Engineer: The target is an NlpC/P60 domain-containing protein from Coriobacteriales: MLAERGLLMQAPDGTRRNRNRSHQHFEHTRDAQQTNVIEAEPLTIYHQQAWRAVDPERKPQALMDASARQRDLVALAHATPAAEADQCAAWVERVFLRMGLGVVTGDASALYHAWCQSSDTRCLRVGMIVAVPAHPYGAGGRSWGHVGLYLGDSRVRHCTDGRLVDAPFELWASVYGVMAEPRWGWLGGIALGS

The starting binder is a nanobody, numbered sequentially along its chain: QVQLVESGGGLVQAGGSLRLSCAASGRTFSKYSMGWFRQAPGKEREFVAAISSIYGITYYADSVKGRFTISRDNAKNTVYLQMNSLKPEDTAVYYCAAKERITGLGNAEYYDYWGQGTQVTVSS

A model of the two together, with the target as the first chain:
């Protein structure tokens, strides 16, 4: 008889779920010295290259020391299907909702400003969101930013172009952080561990 | 400590091309992200292009995207700016800059080392 309604947590006022489908990114080859083209780099190609940088056989030592809630978040990050293209924040928010931690709304820029207070990698913890308030890729990245979940051991999982991608943290930060410094924090202000 | 020296500037007609070079001193060049900035008389310095130290991620100001290409050669400790389809509004002193961070590449405040600049003049 206790209401199990999720806790409503809000980004600052003025935040709404925005849908910003990047229709087409130009194809970008890995032969970078030949690239003279206009473009936002094709995010799909970058994310495939990011996959190559992640060692799938490396066991995440950080999960061995993580709290039960941190491990649950990582499990749900792997079990939660991709959101639509340009819905990176919706995917993160859905993971959080499935944890039973309440409803958090906002695009990635709103989440950045509301919940991401640290740019110190020593403070980065499993289950934190990592975000930028703006990036140059696609039609809406300059306005809505980008966000993912830190899974530990330098791994970020994020939904991009309708797909789930794991990338090394430094690669993610380099790609998305070209305009603004990435920050991280606990979504909704809810610390999942120490 | 890094010292940066630009070269390759000059006078060129609109529609033409120039290639700027920035030679860096020191054995740690590969650790630096590199940027090009420019300043026209009476205007604030503005970002042109950058290339990150890790992964070689490039970032361009909208005004030059598709016309300019940044690249680096870590073996020669040199970063390049290939400028094509030049316009009179590209006239400026161009500065090479270096930083250790891989993010915020368009923010001049994050660059610790600066060259003395090379003049580019694009005539109508």
């Amino acid at each position: 008889m206790l209401a199990e309604r999720g806790l409503l947590m809000q980004a600052p006022d003025g935040t709404r779920r925005n849908r910003n489908r990047s229709h087409q990114h130009f194809e970008h080859t890995r032969d970078a010295q030949q690239t003279n083209v206009i473009e936002a780099e094709p995010l799909t190609i970058y994310h495939q290259q990011a996959w190559r940088a992640v060692d799938p056989e490396r066991k995440p030592q950080a999960l061995m020391d993580a709290s039960a809630r941190q491990r649950d978040l990582v499990a749900l990050a792997h079990a939660t299907p991709a959101a639509e293209a340009d819905q990176c924040a919706a995917w993160v928010e859905r993971v959080f909702l499935r944890m039973g931690l309440g409803v958090v709304t906002g695009d990635a820029s709103a989440l950045y400003h509301a919940w991401c207070q640290s740019s110190d990698t020593r403070c980065l913890r499993v289950g934190m969101i990592v975000a930028v308030p703006a990036h140059p890729y696609g039609a809406g990245g300059r306005s809505w930013g980008h966000v993912g979940l830190y899974l530990g051991d330098s791994r970020v999982r994020h939904c991009t172009d309708g797909r789930l991608v794991d990338a090394p943290f430094e690669l993610w930060a380099s790609v998305y952080g070209v305009m603004a410094e990435p920050r991280w924090g606990w979504l909704g202000g809810i610390a999942l561990g120490s | 400590q890094v010292q940066l020296v630009e070269s390759g500037g000059g006078l060129v007609q609109a529609g033409g091309s120039l290639r700027l070079s920035c030679a860096a001193s020191g054995r740690t060049f590969s650790k630096y992200s590199m940027g090009w900035f420019r300043q026209a008389p009476g205007k604030e310095r503005e970002f042109v292009a950058a290339i990150s130290s890790i992964y070689g991620i490039t970032y361009y100001a909208d005004s030059v995207k598709g016309r300019f290409t940044i690249s680096r050669d870590n073996a020669k400790n040199t970063v390049y700016l290939q400028m094509n389809s030049l316009k009179p509004e590209d006239t400026a002193v161009y500065y090479c800059a270096a930083k250790e961070r891989i993010t915020g590449l368009g923010n001049a405040e994050y660059y610790d080392y600066w060259g003395q600049g090379t003049q580019v003049t694009v005539s109508s």

How does it sit?

Analyst: Every structure and outcome here comes from computation, not measurement. In the binder's CDR2, Y55 rests on target L171, I57 on S174 and V175, and Y59 on P136, V178 and M179. In CDR3, I102 and T103 lie against the target's helix around A173, G104 and L105 form backbone hydrogen bonds with G177 and V178, and R101 makes a salt bridge with E181. Framework D62 pairs with target R142.

Engineer: Binder G106, in CDR3, only grazes target V178. Does G106L help or hurt?

Analyst: It helps, in the prediction. The binder adopts a different pose, with leucine against target P136 and V178 and its backbone hydrogen-bonded to V178. It probably covers a nonpolar patch that glycine leaves bare. This variant becomes the template.

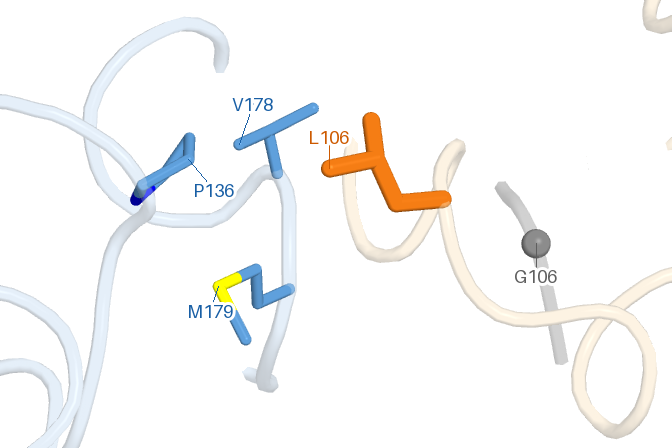
G106L near target P136, V178 and M179, with the old side chain gray, the new one orange and target residues blue. Throughout, dashed lines are the polar contacts of just the one model drawn; some don't hold up in repeat predictions, and the text doesn't count them.

Engineer: Binder Y59 now rests on target P42 and V178. Characterise the effect of Y59F.

Analyst: Neutral: predicted binding is about the same. The pose shifts, but phenylalanine keeps both contacts, suggesting that the hydroxyl adds little. The template retains Y59.

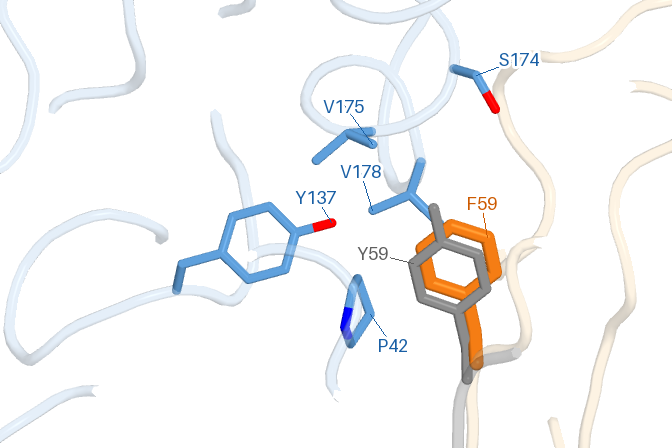
Y59F with target P42, Y137 and V178.

Engineer: Binder I57 sits against target P42 and I45. Tell me if I57K compromises binding.

Analyst: Yes, predicted binding is severely compromised, and no reliable pose emerges. Burying a charge against those nonpolar side chains is probably costly. I57 stays.

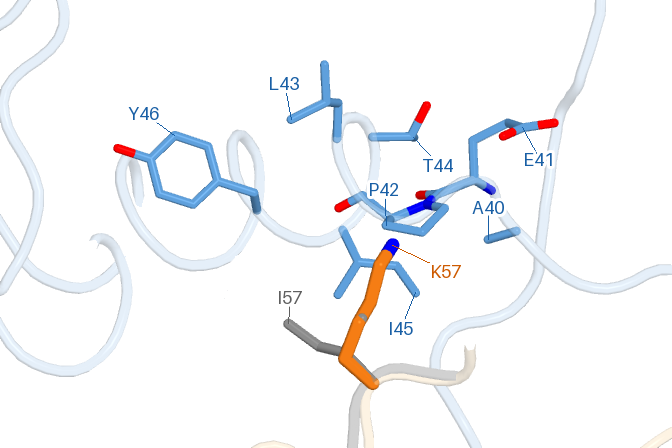
I57K laid onto the template's pose, near target P42 and I45.

Engineer: Binder Y55 lies against target E170 and L171. Does Y55D help or hurt?

Analyst: It is predicted to hurt badly, leaving the binder's placement uncertain. Aspartate offers little surface to L171 and would put a negative charge near E170, so both packing and electrostatics likely suffer.

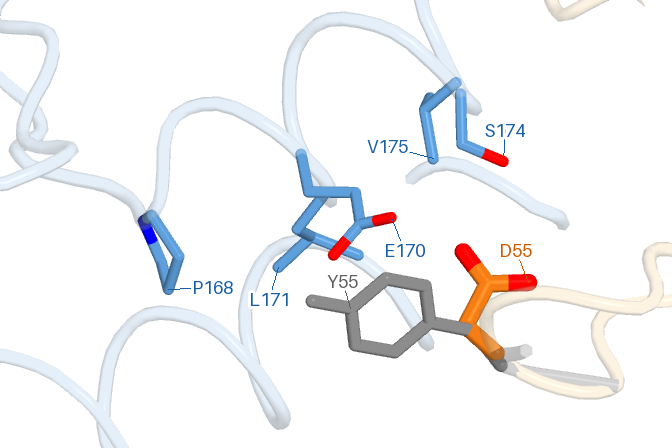
Y55D laid onto the template's pose, near target E170 and L171.

Engineer: Binder L106 contacts target P136 and V178 and has that backbone hydrogen bond. Characterise the effect of L106S.

Analyst: Unfavourable: modelled binding suffers. Serine only brushes target V178 and M179, and the shifted pose lacks the hydrogen bond, though binder D62 regains its salt bridge with target R142. Like glycine, serine seems too small for this patch. L106 stays.

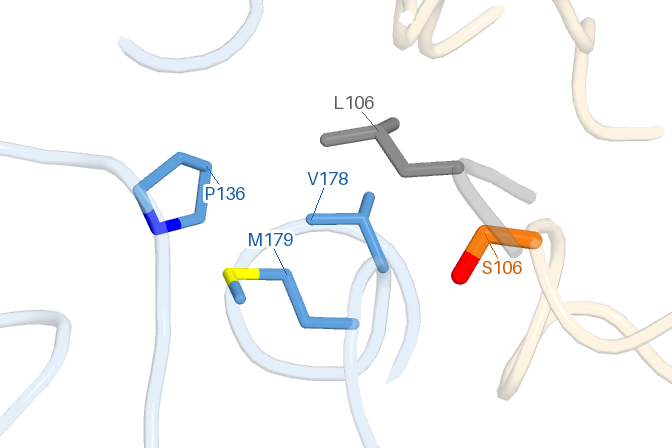
L106S with target P136, V178 and M179.

Engineer: Binder G104 hydrogen-bonds to target G177, backbone to backbone. Tell me if G104Y compromises binding.

Analyst: Yes, heavily in the prediction, which finds no trustworthy pose. Such close backbone contact may leave no room for a ring, or may require a bend that glycine makes most easily.

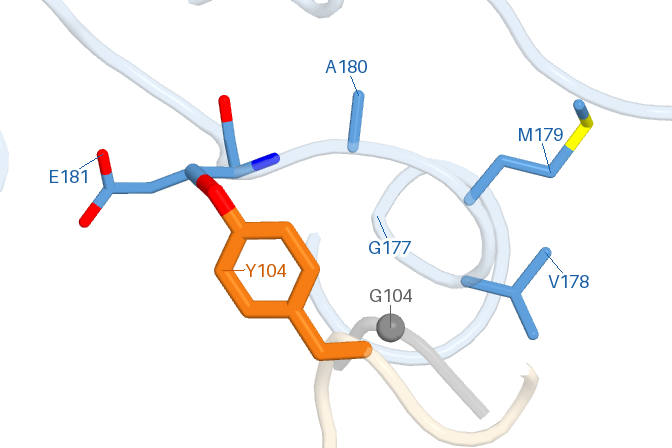
G104Y with target G177, V178 and M179.

Engineer: Next door, binder T103 touches target A173 and P182. Does T103P help or hurt?

Analyst: It hurts predicted binding. The pose shifts, and proline keeps P182 but loses A173. Its rigid ring may also constrain the loop just ahead of the backbone hydrogen bonds. T103 stays.

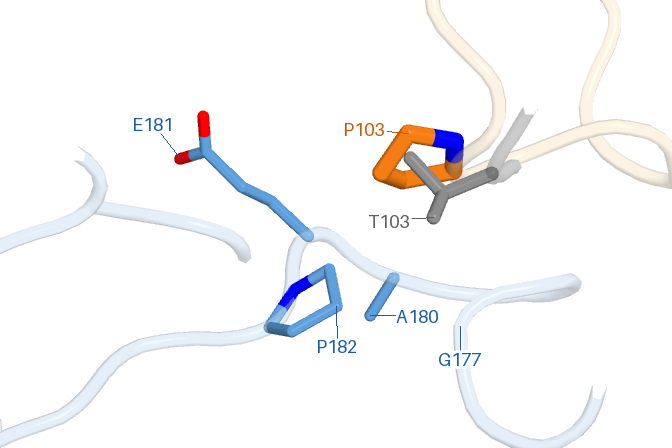
T103P near target G177 and P182, with the old binder laid onto the new pose.

Engineer: Return to binder Y59, on target P42 and V178. Characterise the effect of Y59E.

Analyst: Very unfavourable: computed binding falls sharply, and the pose cannot be assigned with confidence. Tyrosine and phenylalanine both give those residues a broad nonpolar face, which a charged glutamate presumably cannot replace.

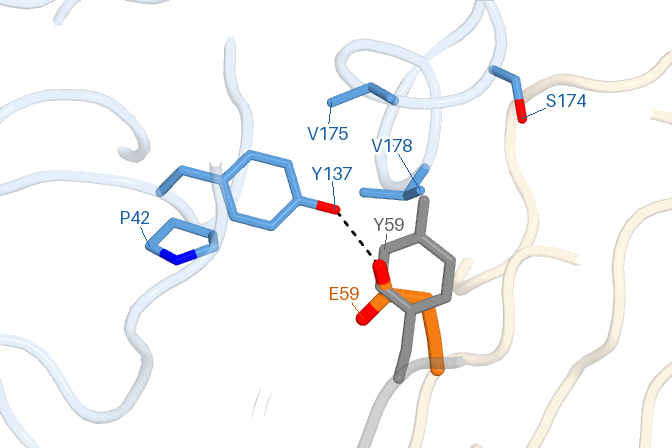
Y59E with target P42, Y137 and V178.

Engineer: Binder S52, in CDR2, makes only glancing contact with target S174. Tell me if S52T compromises binding.

Analyst: Yes, the predicted loss is large. The binder takes a different pose, although threonine still just skims S174. That contact doesn't explain the result; the extra methyl might disturb the loop's shape. S52 stays.

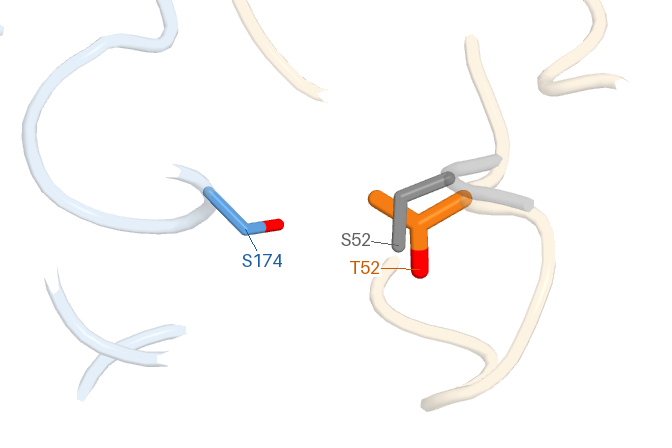
S52T beside target S174.

Engineer: Back at binder Y55, against target E170 and L171, does Y55F help or hurt?

Analyst: It helps modelled binding. In a shifted pose, phenylalanine keeps both contacts and adds target Q49 and S174, with a backbone hydrogen bond to Q49. Shedding the hydroxyl may let the ring settle more snugly. The template now carries Y55F/G106L.

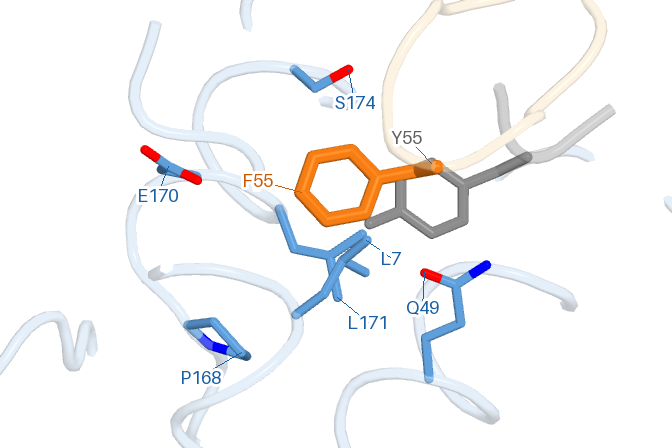
Y55F with target Q49, E170, L171 and S174.

Engineer: So binder F55 touches target Q49, E170, L171 and S174. Characterise the effect of F55M.

Analyst: Unfavourable: binding is expected to weaken. The pose changes, and methionine packs only against Q49. Being nonpolar seems insufficient here, and the flat, rigid ring probably matters. F55 stays.

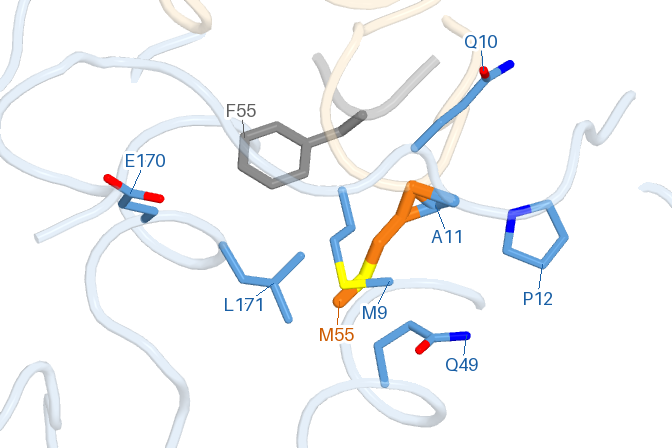
F55M with target Q49, E170 and L171.

Engineer: Binder I102 rests on target E170 and S174, with a backbone hydrogen bond to S174. Tell me if I102Y compromises binding.

Analyst: It doesn't; it strengthens predicted binding. With a shift in pose, tyrosine lies across target E170, A173 and S174. The hydrogen bond is gone, but wider coverage of the helix plausibly outweighs that. Y102 joins the template.

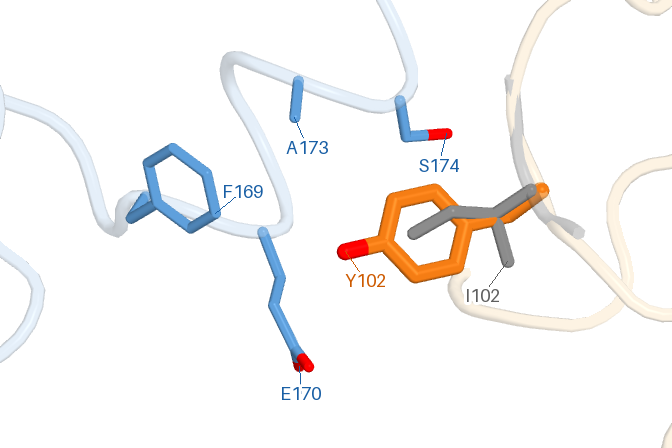
I102Y near target E170, A173 and S174, with the old binder laid onto the new pose.

Engineer: Binder Y59 still sits on target P42 and V178. Does Y59L help or hurt?

Analyst: It hurts greatly, by prediction. Leucine leaves P42 for target P136 and M179, keeping V178. As the pose shifts, binder F55 loses target E170, I57 loses I45, and K65 loses a salt bridge with E41. Gains elsewhere, including binder D62 pairing with target R142, don't compensate. An aromatic ring at 59 appears to hold the binder in position, so Y59 stays.

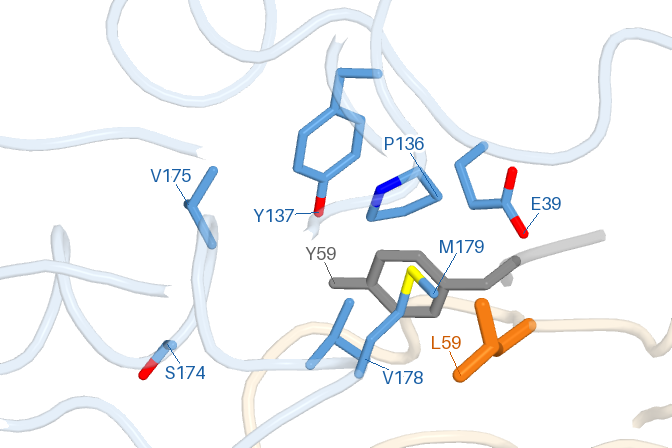
Y59L with target P136, V178 and M179.

Engineer: Binder I54, in CDR2, lightly touches target E170 and S174. Characterise the effect of I54K.

Analyst: Unfavourable: computed binding declines. Lysine packs against E170 and forms a salt bridge with it, but the pose shifts. Binder I57 trades target I45 for S174 and V175, Y59 trades P42 for P136, and L106 loses P136. The charge pair probably doesn't repay the disrupted packing. I54 stays.

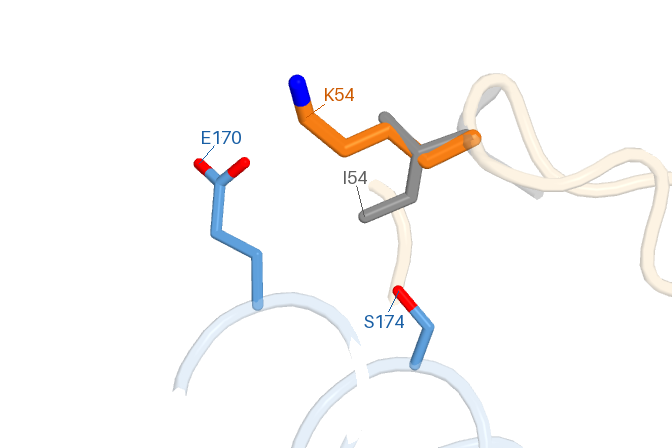
I54K near target E170 and S174, with the old binder laid onto the new pose.

Engineer: Binder Y110, in CDR3, skims target M179, A180 and E181. Tell me if Y110W compromises binding.

Analyst: Yes, modelled binding is compromised. Tryptophan packs against A180, and in the shifted pose binder T103 reaches target G177 while G104 gains a backbone hydrogen bond with V178. These added contacts leave the decline unexplained. Y110 stays.

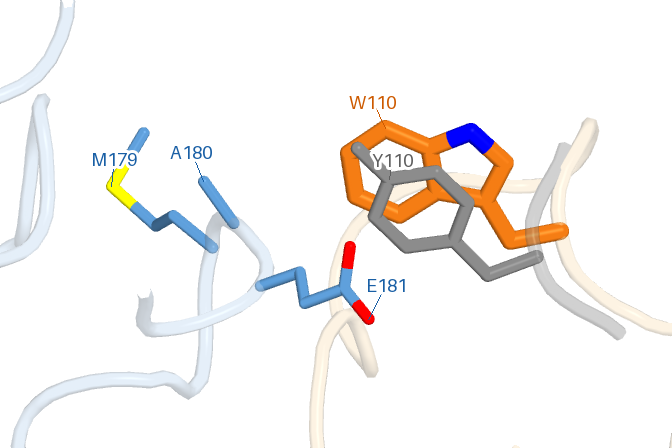
Y110W with target M179, A180 and E181.

Engineer: Which design comes out best overall?

Analyst: The template carrying Y55F/I102Y/G106L: QVQLVESGGGLVQAGGSLRLSCAASGRTFSKYSMGWFRQAPGKEREFVAAISSIFGITYYADSVKGRFTISRDNAKNTVYLQMNSLKPEDTAVYYCAAKERYTGLLNAEYYDYWGQGTQVTVSS

It is predicted to bind far better than the starting design, though confidence in its interface is only moderate.

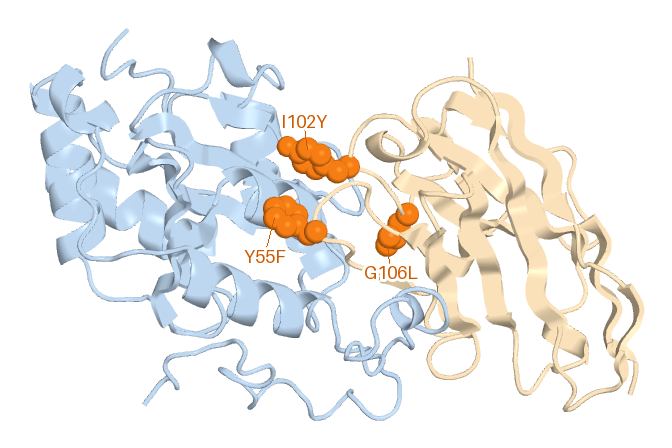
The final complex, with the target pale blue, the binder pale orange and the substituted side chains as orange spheres.

Engineer: What does this target want from a binder?

Analyst: The predictions favour nonpolar packing around a stretch of backbone pairing. In CDR2, that means phenylalanine at 55 against target Q49, E170, L171 and S174, a nonpolar side chain such as isoleucine at 57 against P42 and I45, and tyrosine or phenylalanine at 59 against P42 and V178.

In CDR3, they favour tyrosine at 102 along the target's helix, glycine at 104 bonded to G177, and leucine at 106 over P136, V178 and M179, with the backbones of 105 and 106 bonded to V178. Binder R101, K65 and T58 add polar links to target E181, E41 and E39 respectively, though no variant tests them.

They disfavour the charges tried in CDR2, swapping the rings at 55 and 59 for methionine and leucine, proline at 103, a small residue at 106, and added bulk at 52, 104 or 110. A new salt bridge or contact is best judged by whether the surrounding packing survives it.